Antibody Fv design against a VapC family toxin

The binder, an antibody Fv, covered a patch of helices and adjoining loops on a type II toxin-antitoxin system VapC family toxin from the Terrabacteria group. All structures and outcomes here were computed, and none was tested experimentally.

Target: MSKWVLDASALLVLLNREPGSDKVEEALAKGASVTAVNLSEVVAKLNDAGMPEQAIRQALGALPMTVVDFDEDLAYRAGLLRQATRGAGLSLGDRACLALAQRTGVAALTADRGWTTLKVNVSVRAVR

Starting design: VH: EVQLVESGGGLVQPGGSLRLSCAASGFTLSDRLIHWVRQAPGKGLEWVAYIYPSRSSTDYADSVKGRFTISADTSKNTAYLQMNSLRAEDTAVYYCARDRSKAPDLILLGLAYWGQGTLVTVSS VL: DIQMTQSPSSLSASVGDRVTITCRASQDIRFFLAWYQQKPGKAPKLLIYSASILESGVPSRFSGSGSGTDFTLTISSLQPEDFATYYCQQRDGYKITFGQGTKVEIK

Here is the predicted structure of the unmutated complex.
Amino acid sequence: MSKWVLDASALLVLLNREPGSDKVEEALAKGASVTAVNLSEVVAKLNDAGMPEQAIRQALGALPMTVVDFDEDLAYRAGLLRQATRGAGLSLGDRACLALAQRTGVAALTADRGWTTLKVNVSVRAVR
Amino acid sequence: EVQLVESGGGLVQPGGSLRLSCAASGFTLSDRLIHWVRQAPGKGLEWVAYIYPSRSSTDYADSVKGRFTISADTSKNTAYLQMNSLRAEDTAVYYCARDRSKAPDLILLGLAYWGQGTLVTVSS
Amino acid sequence: DIQMTQSPSSLSASVGDRVTITCRASQDIRFFLAWYQQKPGKAPKLLIYSASILESGVPSRFSGSGSGTDFTLTISSLQPEDFATYYCQQRDGYKITFGQGTKVEIK
């Protein structure tokens, strides 16, 4: 069972070896999930940087994380989170991460410290 | 076309100072992580310093810390390496280099862009 | 700091030989390793990034493998233009470290 839900920014911290990457590694070791929406965001970033598909699949496929489909239940949860998060300017991907954390009752891990002040019924931790 | 051009090398006595320049074209230097890498005659590559202007981040190799200062001038799209208290072991060709990544916030792919190098000789 | 140890420091080889160069990191760097070729009087040239991905324009006789702490650069059939010095490089945050280099000389 996953203990964490990662957003795209947390994954990029790990991949770019930024400060806080050790916390993401620890989360992966304890069990982590990522939505397919957040995975797509990371894939796009790496591809824009010039990384070919084979290298992207190799890098992401090596990570011990569970990719969770963005289903109808998560779509409703993410949509309903918009009111509570509208002042923070969260994307659909950000709300998908929070929606999965809400559904599973585990904490969301992000590089965006602004999430730690959100008035949502989700535990949030910043990597740095 | 991405280009990096070093200048400012020359002959200097021990204890002296030099300032190297790394002029960038084809990209906005302040958005990128720029490295200085040196190579003493007949020796290997040694990392010296980086600057990441948009992140206000710099760091140095232990061998130069306290003596060298890296900076950037965004109006000239140029990075600088101020080298003080020079020693004979600082004799090297100095290169500036940048990652191959097309995205400024991703820097993990490898140094694809290098200048031609500028020679610094520290000798009595 | 992460140390990179290359082996061998030099080797002599003939055209057509298979050449293998190794690089060992002092701690796990996953696949974040690059290989460079350098010829006398020239800047280094990126050959391989992400341990195994060839840079554009690099001949297919070059290949990279490994992950974690042990990495290998292989030249499957050495050509006259491949006599050069080769370096591995890793990144720890924004700081980077090179191996000490491997000089490939004509026999």

Numbering is sequential along each chain, with binder residues marked VH or VL. At the start, CDR-H3 lay against target N16, K45, L46, A49 and G50, while the VL loops reached target L15, N16, R17, E25, A55 and A59.

Round 1. VH R55A/VL Y49S was strongly disfavored by the calculation. VH R55 in CDR-H2 had only grazed target E18, and framework residue VL Y49 had brushed target G50 and P52. The variant could not be placed reliably, a larger effect than such light contacts explained.

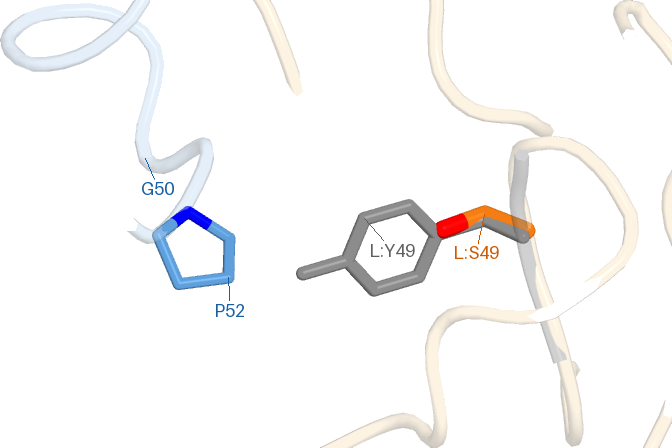
VL Y49S, laid onto the earlier design's pose near target G50 and P52, with the old side chain gray, the new one orange and target residues blue. Only one of the repeated predictions is pictured each time, with dashes for its possible hydrogen bonds; only those that persist from model to model count as bonds in the text.

Round 2. VH R100A outperformed the starting design in silico and became the current lead. The CDR-H3 arginine had hydrogen-bonded to the target G50 backbone, whereas alanine just skimmed target A49. VL G93 gained a backbone hydrogen bond with target R17. Removing the long side chain may have let the loops settle better.

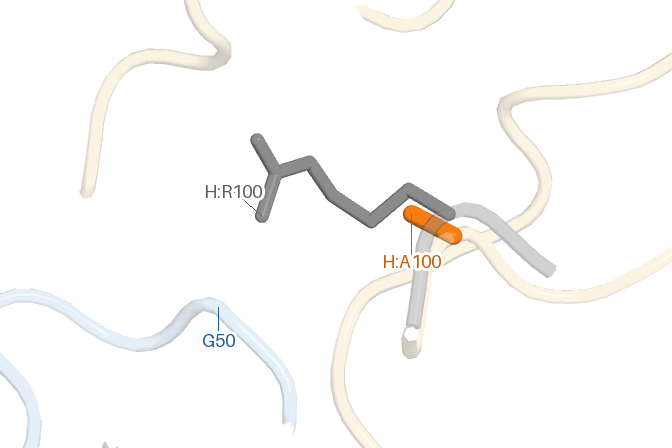
VH R100A beside target G50.

Round 3. VL R91F was predicted to weaken binding. This CDR-L3 position kept its backbone hydrogen bond to target R17, but phenylalanine could not replace arginine's bond to the target N16 backbone. CDR-H3 contacts also shifted, with VH I107 losing its own bond to target N16. The arginine probably helped organize both chains around that residue.

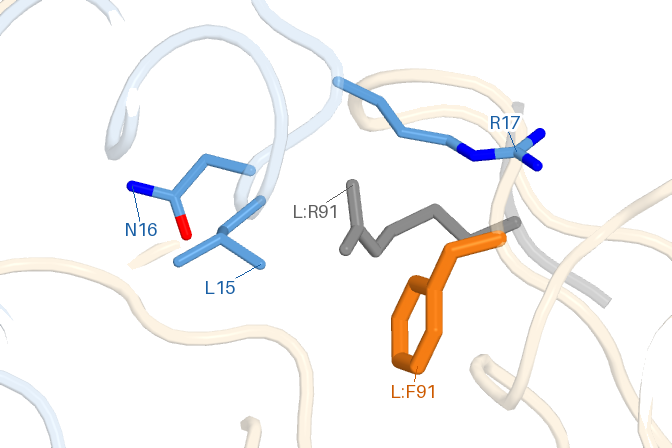
VL R91F with target L15, N16 and R17.

Round 4. VL S52D/Y94I was expected to hurt badly. VL S52 in CDR-L2 had hydrogen-bonded to target Q58, and VL Y94 in CDR-L3 had rested on target E18 and P19. No dependable bound structure emerged, and the effects of the added charge and the lost ring could not be separated.

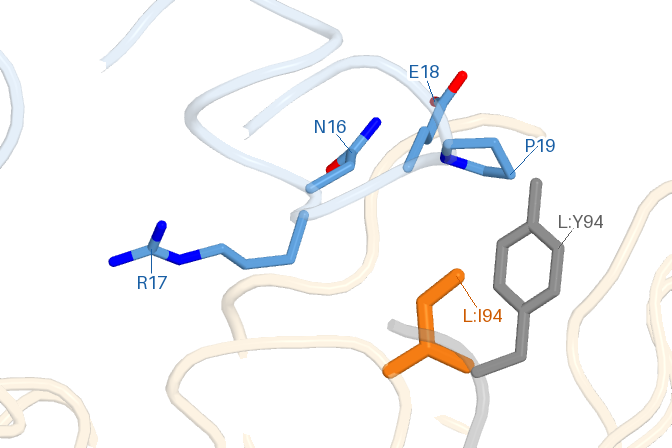
VL Y94I with target N16, R17, E18 and P19.

Round 5. VH D105G/L106V was predicted to strengthen binding, and both swaps joined the current lead. Glycine gave up the aspartate's salt bridge to target K45 but kept the backbone hydrogen bond to target N16. Valine, like leucine, sat against target K45, L46 and A49. VH A103 moved from target A49 to D48, and VL Y94 gained a hydrogen bond to target E18. A more compact CDR-H3 may have fitted better, though neither swap was tested alone.

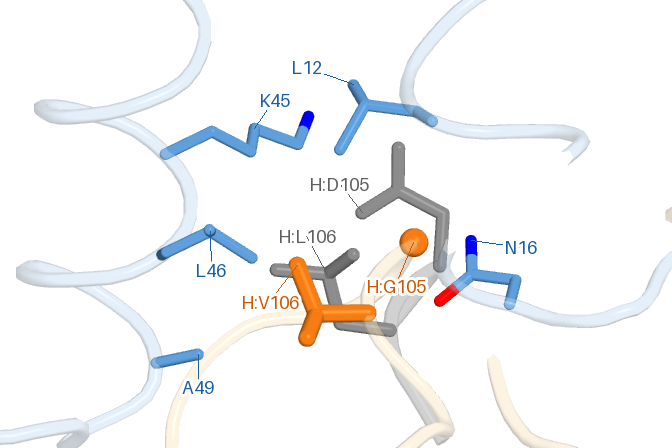
VH D105G/L106V among target L12, N16, K45, L46 and A49.

Round 6. VH P104F/L108Q underperformed the current lead by a wide margin in silico. VH P104 had made no lasting target contact, while VH L108 had lain against hydrophobic target L15 and M51. The variant's placement was uncertain. Losing proline's constraint on CDR-H3, putting a polar amide on that patch, or both could have been responsible.

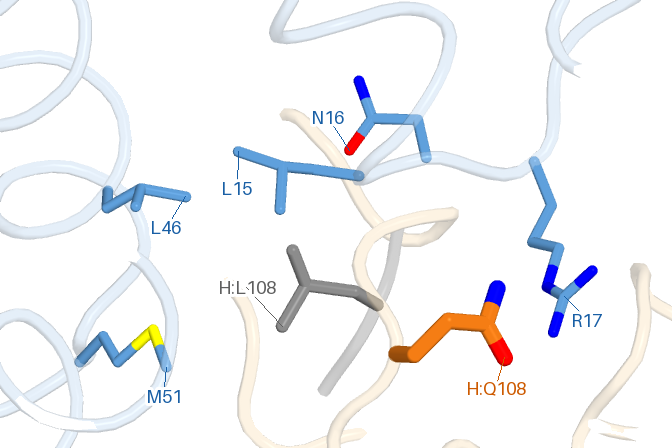
VH L108Q near target L15, N16, R17, L46 and M51.

Round 7. VL Y94M left predicted binding about the same and was not kept. Tyrosine had hydrogen-bonded to target E18 and covered E18 and P19, while methionine lay along target R17 and E18. VL F32 lost target L15 and VL G93 lost its bond to target R17, but VH R55 and VL I53 picked up target E18 and Q54, respectively. Gains and losses apparently balanced.

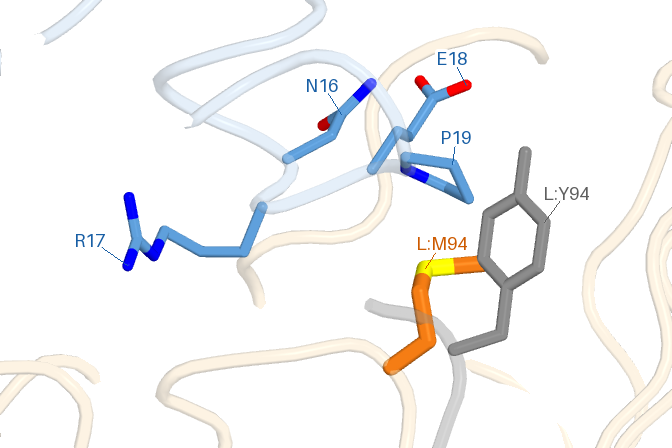
VL Y94M with target N16, R17, E18 and P19.

Round 8. The calculation disfavored VH I107Y. Isoleucine and tyrosine both leaned on target N16 and hydrogen-bonded to it through their backbone. The larger ring added no contact, and the interface offered no clear reason for the decline.

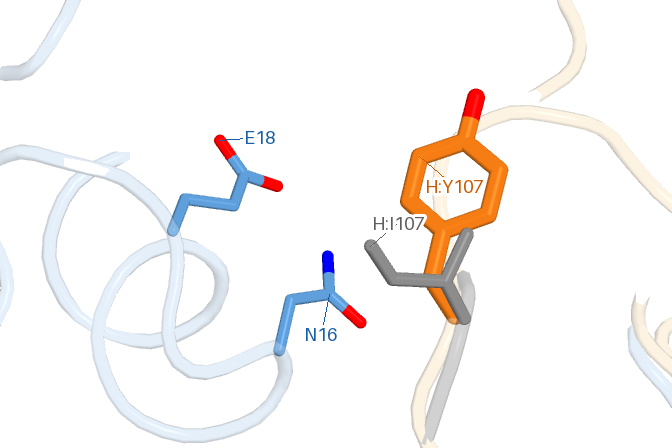
VH I107Y beside target N16 and E18.

Round 9. VH L108K was expected to hurt. Lysine still touched target M51 and added a hydrogen bond to the target A49 backbone, but it lost leucine's contact with target L15. VH L109 also came off target M51, and VL F31 off target A59. The new bond seemed poor compensation for placing a charge among hydrophobic side chains.

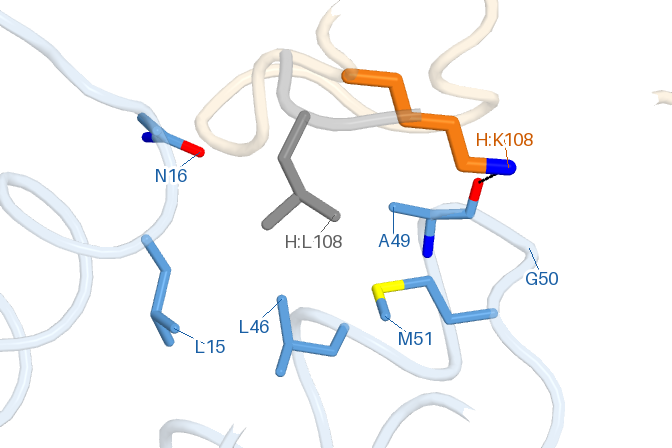
VH L108K among target L15, N16, L46, A49, G50 and M51.

Round 10. VH R32K/G105E underperformed in silico. Neither arginine nor lysine at VH 32, in CDR-H1, engaged the target consistently. Glutamate at VH 105 kept the backbone bond to target N16, lay against target K45 and restored the salt bridge to it, while VH A103 regained target A49. As in round 5, the design with the bridge fared worse, perhaps because glycine suited the loop, but a second swap again clouded the comparison.

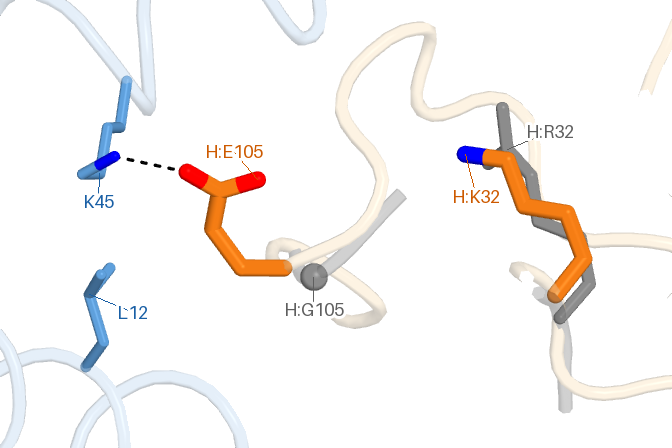
VH R32K/G105E, with target L12 and K45.

Round 11. For VH I107S/VL F31M, the prediction was weaker binding. Serine kept the backbone bond to target N16 but lost isoleucine's side-chain contact there. In CDR-L1, phenylalanine had covered target A59 and A62, whereas methionine only brushed target L15. VL Y94 also lost its bond to target E18. Reduced packing at either site could have contributed.

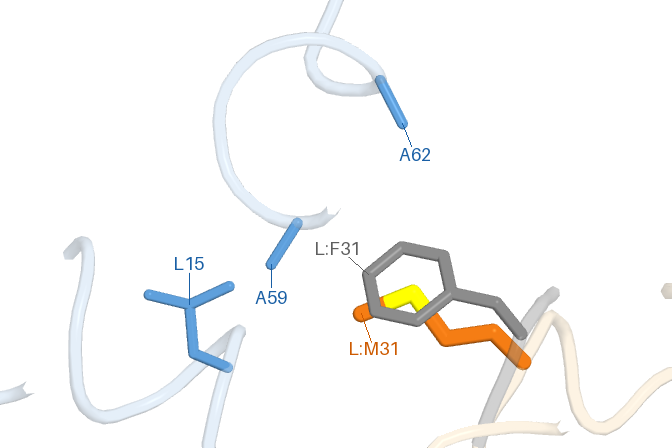
VL F31M with target L15, A59 and A62.

Round 12. VH V106W was predicted to weaken binding sharply. Valine had nestled against target K45, L46 and A49, and with tryptophan the model found no convincing arrangement of the complex. The indole was probably too large for that space.

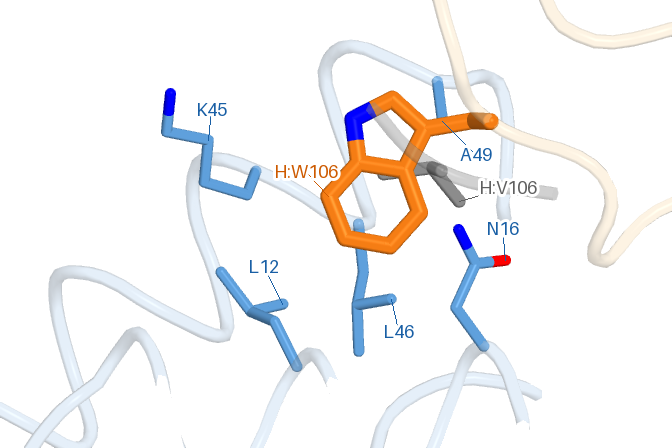
VH V106W near target L12, N16, K45, L46 and A49.

Round 13. VH V106F fell far short of the current lead in silico. The ring lay on target L12 and N16 instead of valine's partners K45, L46 and A49, and VL Y94 lost its bond to target E18. Together with round 12, this suggested a site that accepted aliphatic side chains but lacked room for aromatic ones.

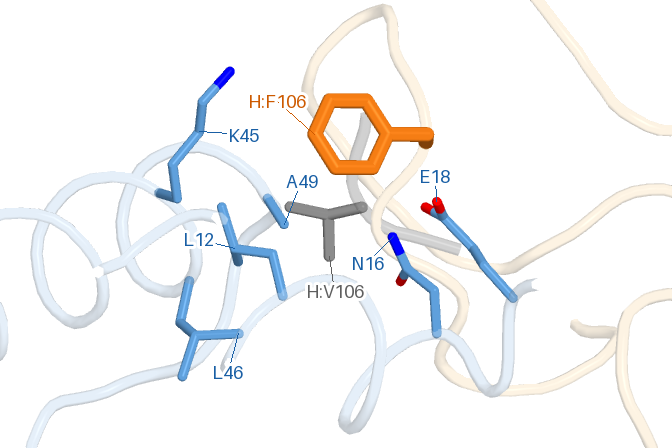
VH V106F among target L12, N16, E18, K45, L46 and A49.

Round 14. VH S101G/VL I53A made little difference to the calculation, and the current lead stood. At VH 101, serine and glycine alike only grazed target A49. In CDR-L2, alanine retained just a trace of isoleucine's contact with target A55, and VH A103 lost target D48. These contacts appeared dispensable, unless the swaps offset each other.

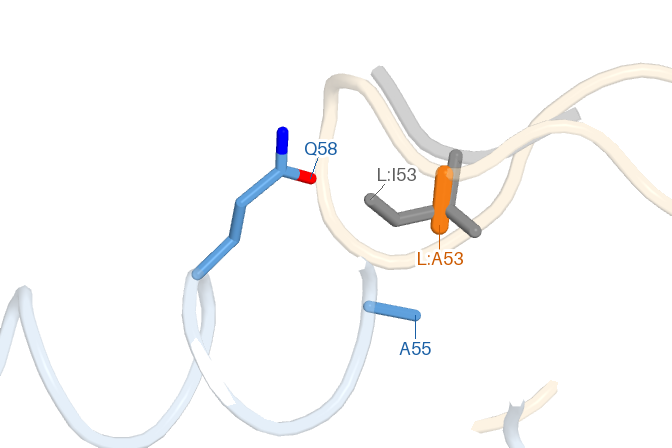
VL I53A beside target A55 and Q58.

Round 15. VH L108F/VL D92G was expected to help and became the current lead. Phenylalanine kept leucine's contacts with target L15 and M51 and extended to target N16 and L46. Glycine in CDR-L3 surrendered the aspartate's salt bridge to target R17, and the hydrogen bonds from VL G93 to target R17 and VL Y94 to target E18 also disappeared. Fuller coverage of the hydrophobic patch plausibly outweighed these losses, although neither swap was isolated.

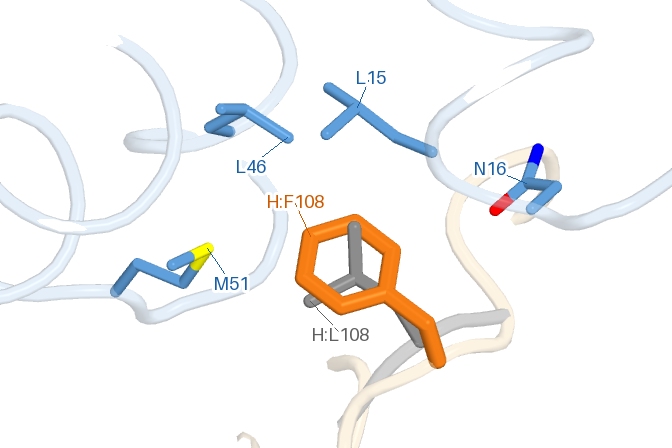
VH L108F among target L15, N16, L46 and M51.

Round 16. The calculation heavily disfavored VL F32Y/Y94D. VL F32 in CDR-L1 had rested on target L15 and R17, and VL Y94 on target E18 and P19. The variant gave no trustworthy pose. Aspartate may have been repelled by target E18, or the new hydroxyl may have fitted poorly beside target L15.

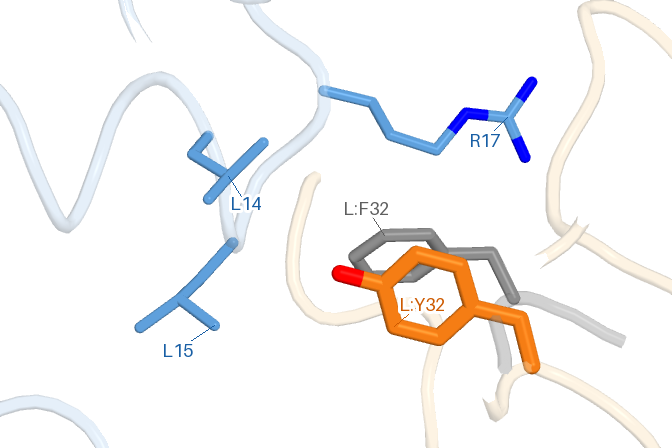
VL F32Y near target L14, L15 and R17.

The best design overall came from round 15 and carried VH R100A/D105G/L106V/L108F and VL D92G. It far outperformed the starting design in silico, with a confidently modelled interface.

Final design: VH: EVQLVESGGGLVQPGGSLRLSCAASGFTLSDRLIHWVRQAPGKGLEWVAYIYPSRSSTDYADSVKGRFTISADTSKNTAYLQMNSLRAEDTAVYYCARDASKAPGVIFLGLAYWGQGTLVTVSS VL: DIQMTQSPSSLSASVGDRVTITCRASQDIRFFLAWYQQKPGKAPKLLIYSASILESGVPSRFSGSGSGTDFTLTISSLQPEDFATYYCQQRGGYKITFGQGTKVEIK

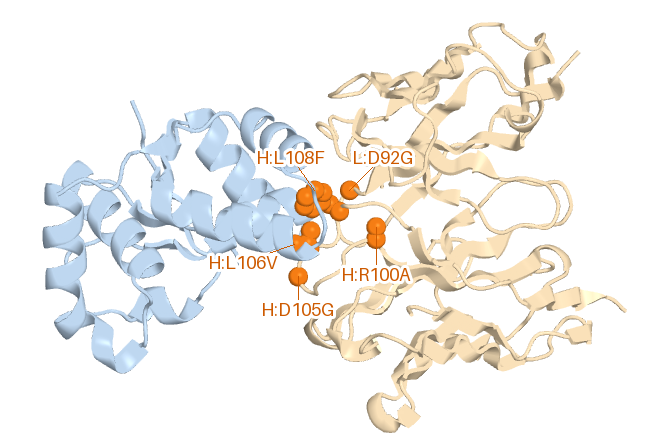
The whole final complex, with the target pale blue, the binder pale orange and side chains that differ from the start as orange spheres.

The predictions favored a CDR-H3 matched in shape to the target's hydrophobic surface. That meant a modest aliphatic side chain at VH 106 against target L46 and A49, and a larger nonpolar one at VH 108 over target L15, L46 and M51, supported by VH L109. Alanine was preferred to arginine at VH 100. Target N16 was the polar anchor, held by the backbones of VH G105 and I107 and by VL R91.

Around this core, the favored design kept VL F31 on target A62, VL F32 on target L15 and R17, and VL S52 bonded to target Q58. It also kept VH R55, which ended in a salt bridge with target E18, though near the like charge of target R128. The evidence for these positions came only from paired swaps. VL 94 accepted tyrosine or methionine.

The calculations argued against aromatics at VH 106, lysine and possibly other polar residues at VH 108, tyrosine at VH 107 and phenylalanine at VL 91. Salt bridges to target K45 and R17 were not needed for the best predicted binding, which came with close nonpolar packing and intact hydrogen bonds to target N16.